# Design review: a minibinder against a Pseudomonadota esterase

The target is an esterase from Pseudomonadota.

Target sequence: MPTTHLLYLHGFRSSPQSVKAKKMAAIVRLRHPSVRWWCPQLPPSPREALQAIMDGIAGWPREAGFESLAVVGSSLGGFYATAVAERTGCRAVLLNPAVEPARDLSGYIGEQTAWHNAGEHFFFEPRFVDELRALQAGPLKTPENYLAVIAKGDEVLDWREMTARYAGAQIRLLEGGDHALSDFDLHLPAILDFLDLAP

Starting binder sequence: MIDLDKLTDEQLAKLGTEFYRENGWTVTPYIDEDGELMFRLLAPKSSINYDPKNGYLEFTAEDFIDLYKRIMRH

Folding the sequences together gives this model.
Amino acid sequence: MPTTHLLYLHGFRSSPQSVKAKKMAAIVRLRHPSVRWWCPQLPPSPREALQAIMDGIAGWPREAGFESLAVVGSSLGGFYATAVAERTGCRAVLLNPAVEPARDLSGYIGEQTAWHNAGEHFFFEPRFVDELRALQAGPLKTPENYLAVIAKGDEVLDWREMTARYAGAQIRLLEGGDHALSDFDLHLPAILDFLDLAP
Amino acid sequence: MIDLDKLTDEQLAKLGTEFYRENGWTVTPYIDEDGELMFRLLAPKSSINYDPKNGYLEFTAEDFIDLYKRIMRH
């Protein structure tokens, strides 16, 4: 299935300025100039974030046919990417995905600073934890639509929960690595192949 | 190997010219407000993602050099 639209969903406290997002944008857009790239700035509210994403892809011209949509999500963006893929049937790549974000982010209620703009602050509200819980997708309907890149060396999230969540999907399980996927460039060929965006 | 701390104006212009010639993308080096060498990439008009006002991709010199090596394949 040829990919015509590629969506990238960044993680908690992150932005479209993520190095992984920018590297992927450059390579895809240079090698596939007819593929529409979108990496939105996600608001702190999970409900608003998913709504903005779904509104954005619903408005895409050429029928966006969700079979030709693909999504990549990192950390919390992986949680959102799975929610999108379960609603649309699109292909998804998950990078060290958050699988229990309501639990994981409950300790972050309060004032937060964005990674890429230290002068920008936002308040992570208690209701956002409830929104994450409400947005949790059920079991994967079509596991073959998912590629999960999971680092055993992830110092933030438990890789065992990730492998359990994406059981039945294609899993690229790394014996080391870290939460940020500092070795992202090594995995790009496999990611692009899965997305039908290989050179 | 390109030494990021020793790039001359001539080397910077050469990188931009080569990248434009091979890919059609414009590469503009600049110094950010913290004094760091940065690279701004703009897609050509033929790209569906062309946006000359807001469609720049901005990289540190280190990240751009990694991307340059991957794309240019000497």
């Amino acid at each position: 299935m040829p990919t015509t639209h590629l969506l990238y969903l960044h993680g908690f406290r992150s932005s479209p300025q993520s190095v992984k997002a920018k590297k992927m944008a450059a390579i895809v857009r240079l090698r596939h100039p007819s593929v529409r790239w979108w990496c939105p700035q996600l608001p702190p509210s999970p409900r608003e974030a998913l709504q903005a994403i779904m509104d954005g892809i619903a408005g895409w011209p050429r029928e966006a046919g969700f079979e030709s949509l693909a999504v990549v999500g990192s950390s919390l963006g992986g949680f959102y990417a799975t929610a999108v893929a379960e609603r649309t049937g699109c292909r998804a790549v998950l990078l060290n995905p958050a699988v229990e974000p309501a639990r994981d982010l409950s300790g972050y209620i309060g004032e937060q600073t964005a990674w890429h703009n230290a002068g920008e602050h936002f308040f992570f509200e208690p209701r956002f934890v409830d929104e994450l819980r409400a947005l949790q997708a059920g079991p994967l309907k079509t596991p073959e639509n998912y590629l999960a890149v999971i680092a055993k060396g992830d110092e933030v999230l438990d890789w065992r929960e990730m492998t359990a969540r994406y059981a039945g999907a294609q899993i690229r399980l790394l014996e080391g690595g870290d939460h940020a996927l500092s070795d992202f460039d090594l995995h790009l060929p496999a990611i692009l192949d899965f997305l039908d965006l290989a050179p | 190997m390109i030494d990021l701390d020793k790039l001359t104006d001539e080397q910077l212009a050469k990188l931009g010219t080569e990248f434009y010639r091979e890919n059609g993308w414009t590469v503009t080096p600049y110094i950010d407000e913290d004094g760091e060498l940065m690279f701004r990439l703009l897609a050509p008009k033929s790209s569906i993602n062309y946006d000359p006002k807001n469609g720049y991709l901005e990289f540190t010199a280190e990240d751009f050099i990694d991307l340059y090596k991957r794309i240019m394949r000497h």

Every structure and outcome described here is a model's prediction, and none comes from an experiment.

## The binder's contact loop and third strand

The starting design is the first template, the design to beat. The first substitution is I48P, in a binder loop. Ile48 makes a backbone-to-backbone hydrogen bond with the target's Pro33 and lies against Ser34, Val35 and Arg36. After I48P, the predicted affinity for the target is far lower. The model cannot place this variant with confidence, so there are no new contacts to read. Proline restricts the backbone and has no amide hydrogen, either of which could disturb the loop's pairing with the target.

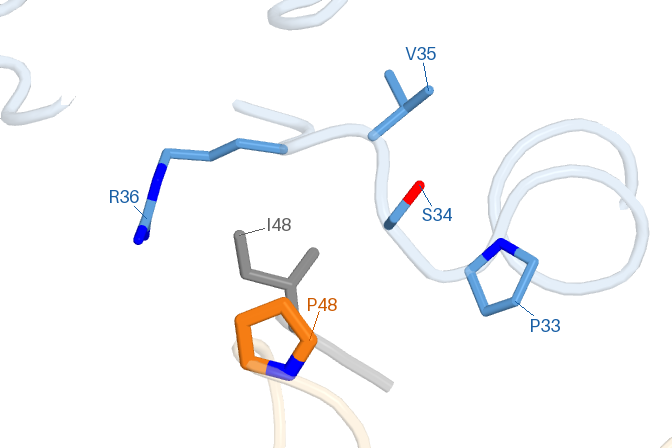
I48P is overlaid on the template's pose beside target Pro33, Ser34, Val35 and Arg36, with the old side chain gray, the new one orange and target residues blue. Here and below, any dashes link polar atoms that lie close in one sampled model; the text follows the consensus of the predictions, so the two can differ.

N49I changes the next binder residue. Asn49 hydrogen-bonds to the backbone of target Val35 and Trp37 and rests against Arg29 and Trp37. Judged against the template, the N49I variant's modelled hold on the target is far looser. No reliable complex emerges. Isoleucine's side chain cannot form hydrogen bonds, so it probably leaves that stretch of target backbone without a partner.

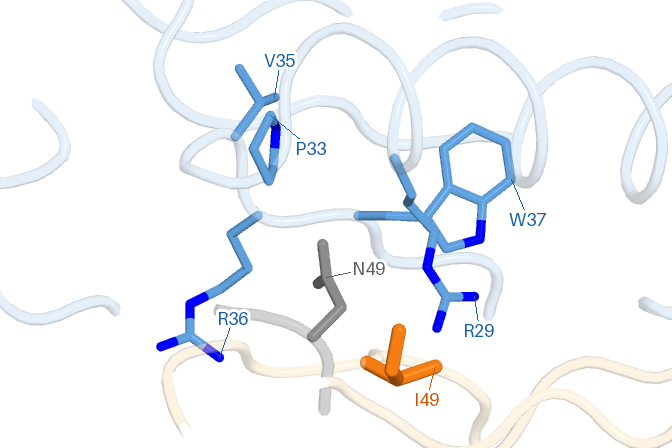
N49I is overlaid on the template's pose near target Arg29, Val35 and Trp37.

N49D gives the same binder position, facing the backbone of target Val35 and Trp37, a carboxylate of nearly the same shape as the amide. When you put N49D into the binder, predicted affinity falls sharply. The binder's placement is again uncertain. Aspartate lacks asparagine's side-chain hydrogen-bond donor, which suggests that this site needs a donor as well as a suitable shape.

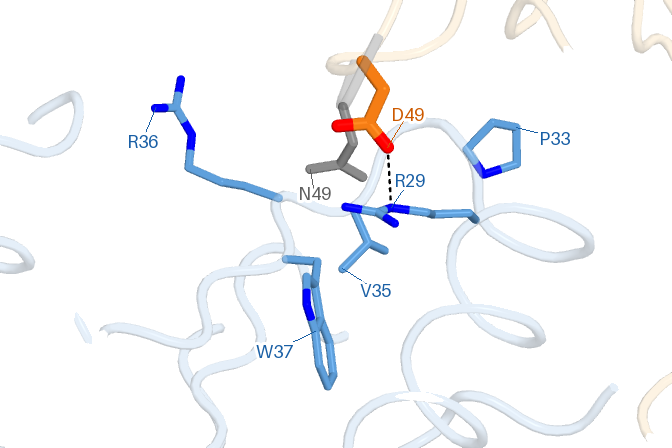
N49D is shown with target Arg29, Val35 and Trp37.

E58W lies in the binder's third strand, where Glu58 hydrogen-bonds through its backbone to target Lys22. The interaction made by the E58W variant is predicted to lose much of the template's strength. The model settles on no dependable arrangement. A backbone bond does not itself explain a side-chain preference, though losing a negative charge near lysine or adding a bulky ring may be responsible.

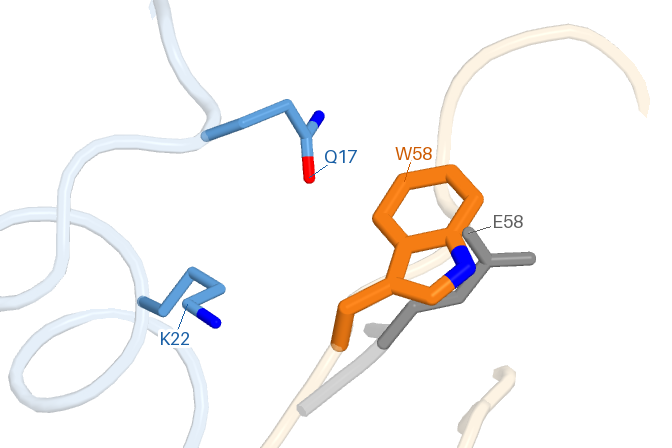
E58W is shown with target Gln17 and Lys22.

F59L shrinks the neighbouring binder residue, whose ring lies across Lys22, Lys23 and Ala26 of a target helix. For the F59L variant, the computed binding affinity declines steeply. Its contacts cannot be assigned with confidence. Leucine is still hydrophobic, so the reach and flat face of the ring seem to matter.

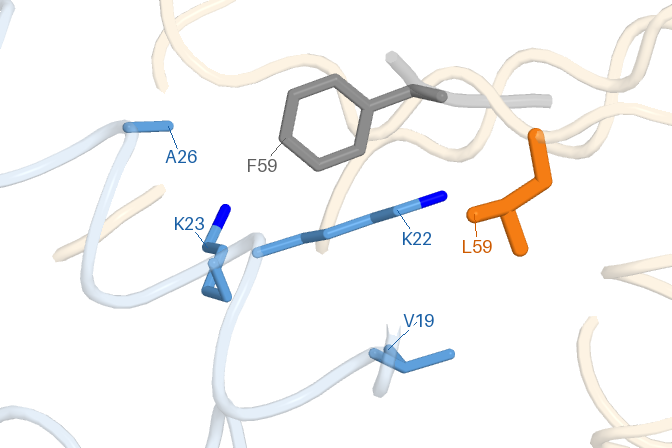
F59L is shown with target Val19, Lys22, Lys23 and Ala26.

S47D returns to the binder loop, where Ser47 only grazes target Pro33. After S47D, the expected affinity is much lower. The variant has no well-defined position on the target, and so slight an original contact does not explain the loss. Aspartate might alter the shape of the loop that presents Ile48 and Asn49.

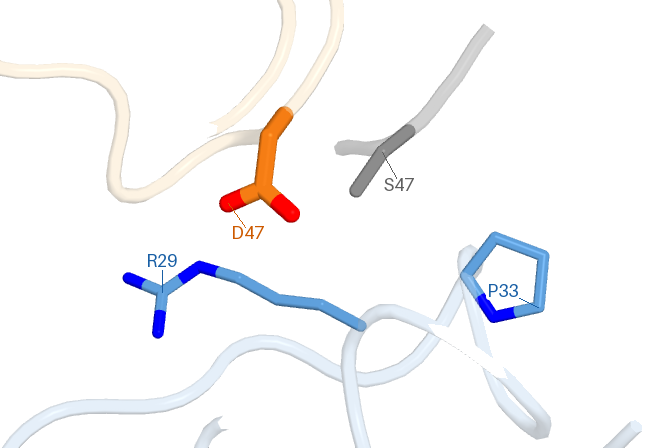
S47D is shown with target Arg29 and Pro33.

L57Q puts a polar amide in the binder's third strand, where Leu57 sits against target Ala25, Ala26 and Arg29. Judged against the template, this variant's predicted hold is much looser. The model yields no trustworthy complex. The alanine side chains offer glutamine nothing to hydrogen-bond with, so a compact hydrocarbon probably fits this patch better.

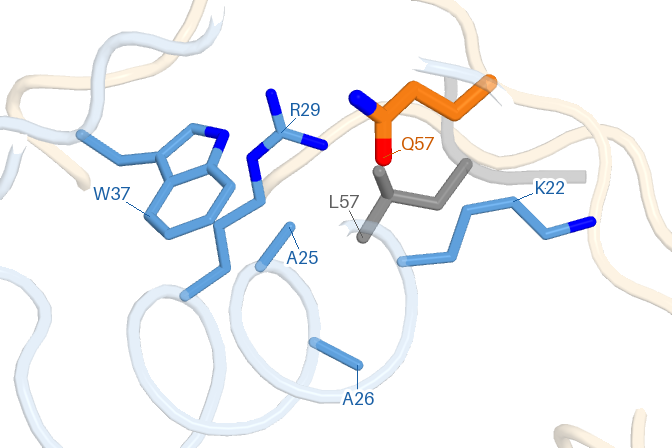
L57Q is shown with target Ala25, Ala26 and Arg29.

N49L replaces binder Asn49, the partner of the target's Val35 and Trp37 backbone, with a nonpolar side chain that branches at the same point. When you put N49L into the binder, modelled affinity falls a long way. No clear binding mode remains. Taken with isoleucine and aspartate, leucine points to the amide's ability to donate hydrogen bonds as the likely requirement.

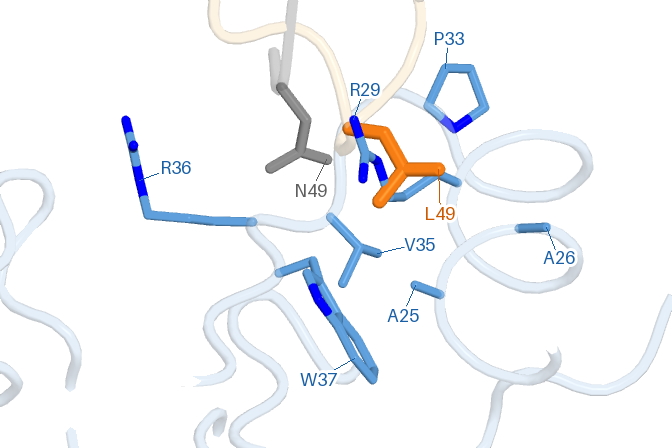
N49L is overlaid on the template's pose near target Arg29, Val35 and Trp37.

F59P exchanges the binder ring that covers target Lys22, Lys23 and Ala26 for proline. The computed interaction loses a great deal of strength against the template. The variant cannot be positioned reliably. Like leucine, proline gives up the aromatic surface, and it may also distort the strand. None of the substitutions so far is carried forward.

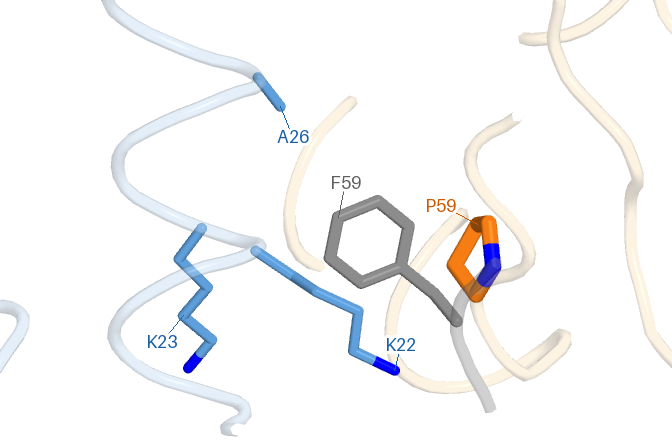
F59P is overlaid on the template's pose near target Lys22, Lys23 and Ala26.

## Along the target helix from Val19 to Leu30

D63E lengthens an acidic side chain in the binder's second helix by one methylene. Asp63 rests against target Lys23. For the D63E variant, the predicted binding affinity improves greatly, and it becomes the template.

Glu63 forms a salt bridge with target Lys22 and touches Val19. Elsewhere, binder Tyr20 gains contact with target Leu30, and binder Asn49 with target Arg36. Since the charge is unchanged, the likely cause is reach: the longer chain brings its carboxylate to the lysine and may help the whole binder seat more closely.

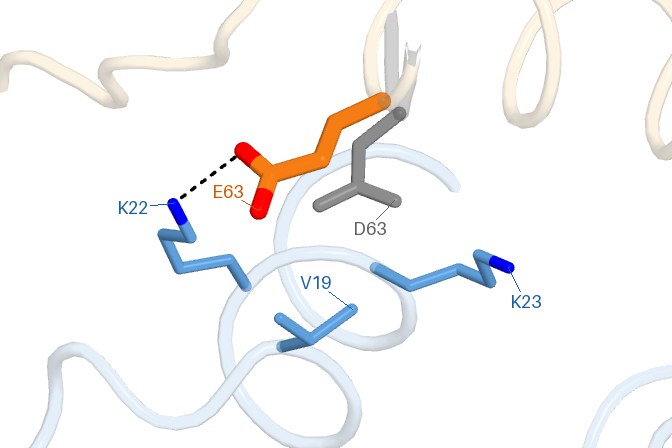
D63E is shown with target Val19, Lys22 and Lys23.

Y20F removes a hydroxyl from the binder's first helix. In the template, Tyr20 hydrogen-bonds to the backbone of target Ala26 and leans on Leu30. Judged against the template, the Y20F variant's modelled hold is firmer, and the substitution is kept alongside D63E.

Phe20 retains the Leu30 contact without the hydrogen bond, and binder Trp25 now reaches target Ala26. The hydroxyl may have cost more to bury in this nonpolar patch than its bond repaid, or its removal may let nearby residues fit together better.

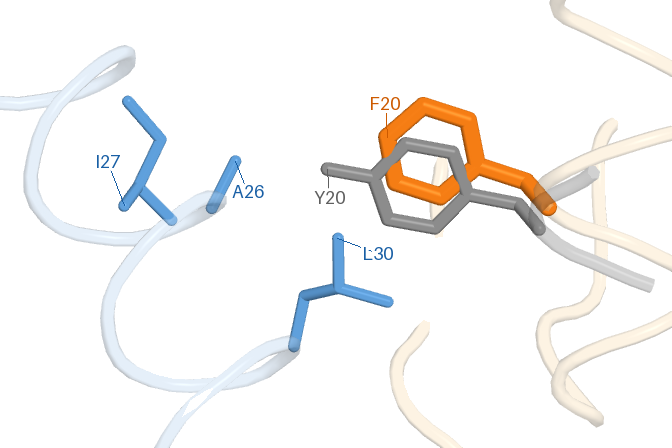
Y20F is shown with target Ala26, Ile27 and Leu30.

L57F enlarges binder Leu57, which meets target Ala25, Ala26 and Arg29. When you put L57F into the binder, predicted affinity falls sharply, so the template keeps leucine.

Phe57 still touches target Ala25 and Arg29 but trades Ala26 for Lys22, and binder Leu67 loses its contact with target Lys23. The ring is probably too large and shifts the binder against the helix. With L57Q, this suggests that both size and nonpolar character matter here.

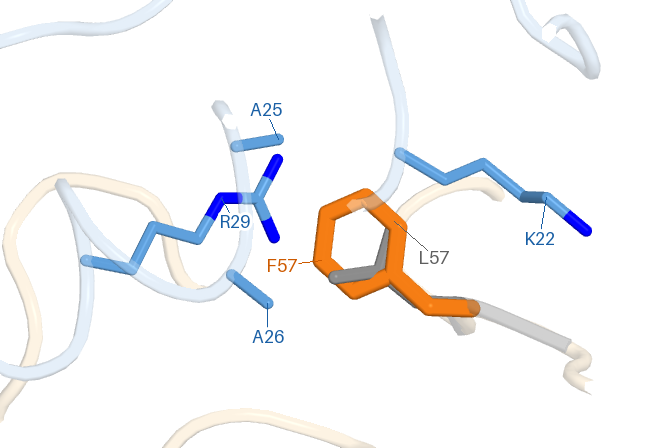
L57F is shown with target Lys22, Ala25, Ala26 and Arg29.

## The binder's C-terminal end and the patch around target Pro189

R70F replaces a charged residue in the binder's second helix with an aromatic one. Arg70 hydrogen-bonds to the backbone of target Asp185 and lies along Asp185, Leu188 and Pro189. The interaction made by the R70F variant is predicted to gain strength over the template, and the substitution is carried forward.

Phe70 gives up the hydrogen bond, keeps those neighbours and adds target Ile27, while binder His74 comes into contact with target Pro189. This patch is largely hydrophobic, and a ring plausibly covers it better than a flexible, charged chain does.

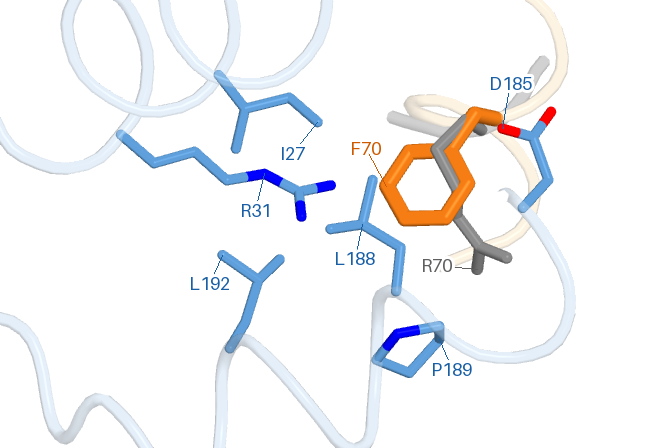
R70F is shown with target Ile27, Asp185, Leu188 and Pro189.

H74N alters the binder's terminal residue, which touches target Pro189. For the H74N variant, the computed binding affinity holds roughly steady, and the template retains histidine. Asn74 touches the same proline, so this contact does not appear to depend on the imidazole ring.

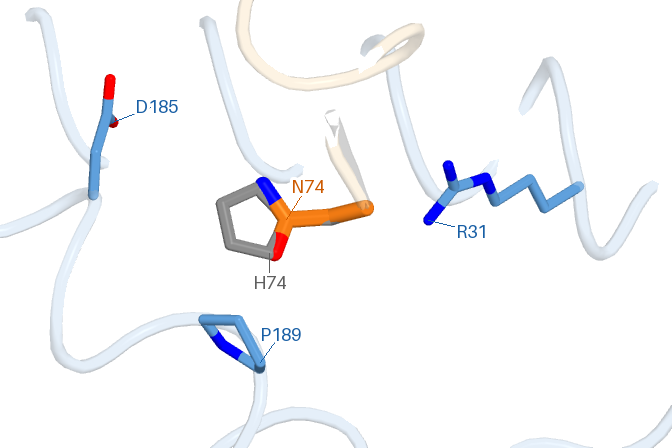
H74N is shown with target Arg31, Asp185 and Pro189.

F70Y adds a hydroxyl to binder Phe70, which sits among target Ile27, Asp185, Leu188 and Pro189. After F70Y, the predicted affinity is about the same, and phenylalanine stays. Tyr70 meets the same target residues, suggesting that the ring does the work and the hydroxyl is simply tolerated.

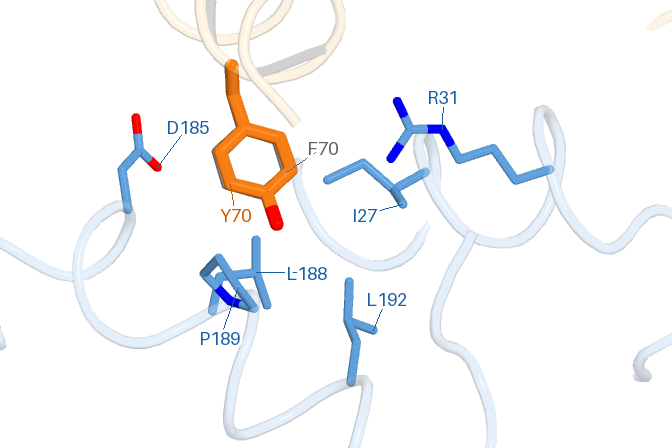
F70Y is shown with target Ile27, Asp185, Leu188 and Pro189.

## The interface as a whole

The best design in the series carries D63E, Y20F and R70F. It is predicted to bind far better than the starting design, and its interface is modelled with confidence.

Final binder sequence: MIDLDKLTDEQLAKLGTEFFRENGWTVTPYIDEDGELMFRLLAPKSSINYDPKNGYLEFTAEEFIDLYKFIMRH

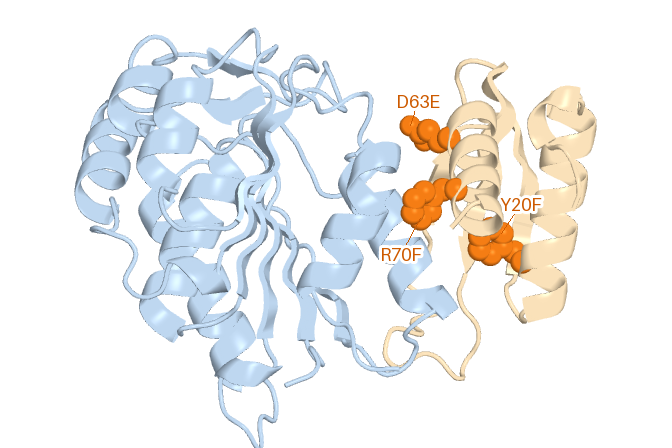
The final complex is shown with the target pale blue, the binder pale orange and the side chains that differ from the start as orange spheres.

The predictions favor a binder that covers the target helix around Ala25, Ala26, Ile27 and Leu30 with well-fitted nonpolar side chains. Binder Phe19, Trp25, Leu57, Leu67 and Ile71 supply much of that surface, and position 20 does better with phenylalanine than tyrosine. Position 57 prefers leucine to polar glutamine or bulkier phenylalanine, and position 59 prefers phenylalanine to leucine or proline. At position 70, either phenylalanine or tyrosine suits the target's Ile27, Leu188 and Pro189, while position 74 accepts histidine or asparagine.

The favored polar contacts flank this surface. On one side, binder Glu63 has the length to pair with target Lys22, which also meets the backbone of binder Glu58. On the other, the binder's Ile48 backbone and Asn49 amide engage the target backbone between Pro33 and Trp37. The predictions argue for keeping asparagine at 49 over acidic or aliphatic replacements, and for avoiding aspartate at 47, proline at 48 and tryptophan at 58.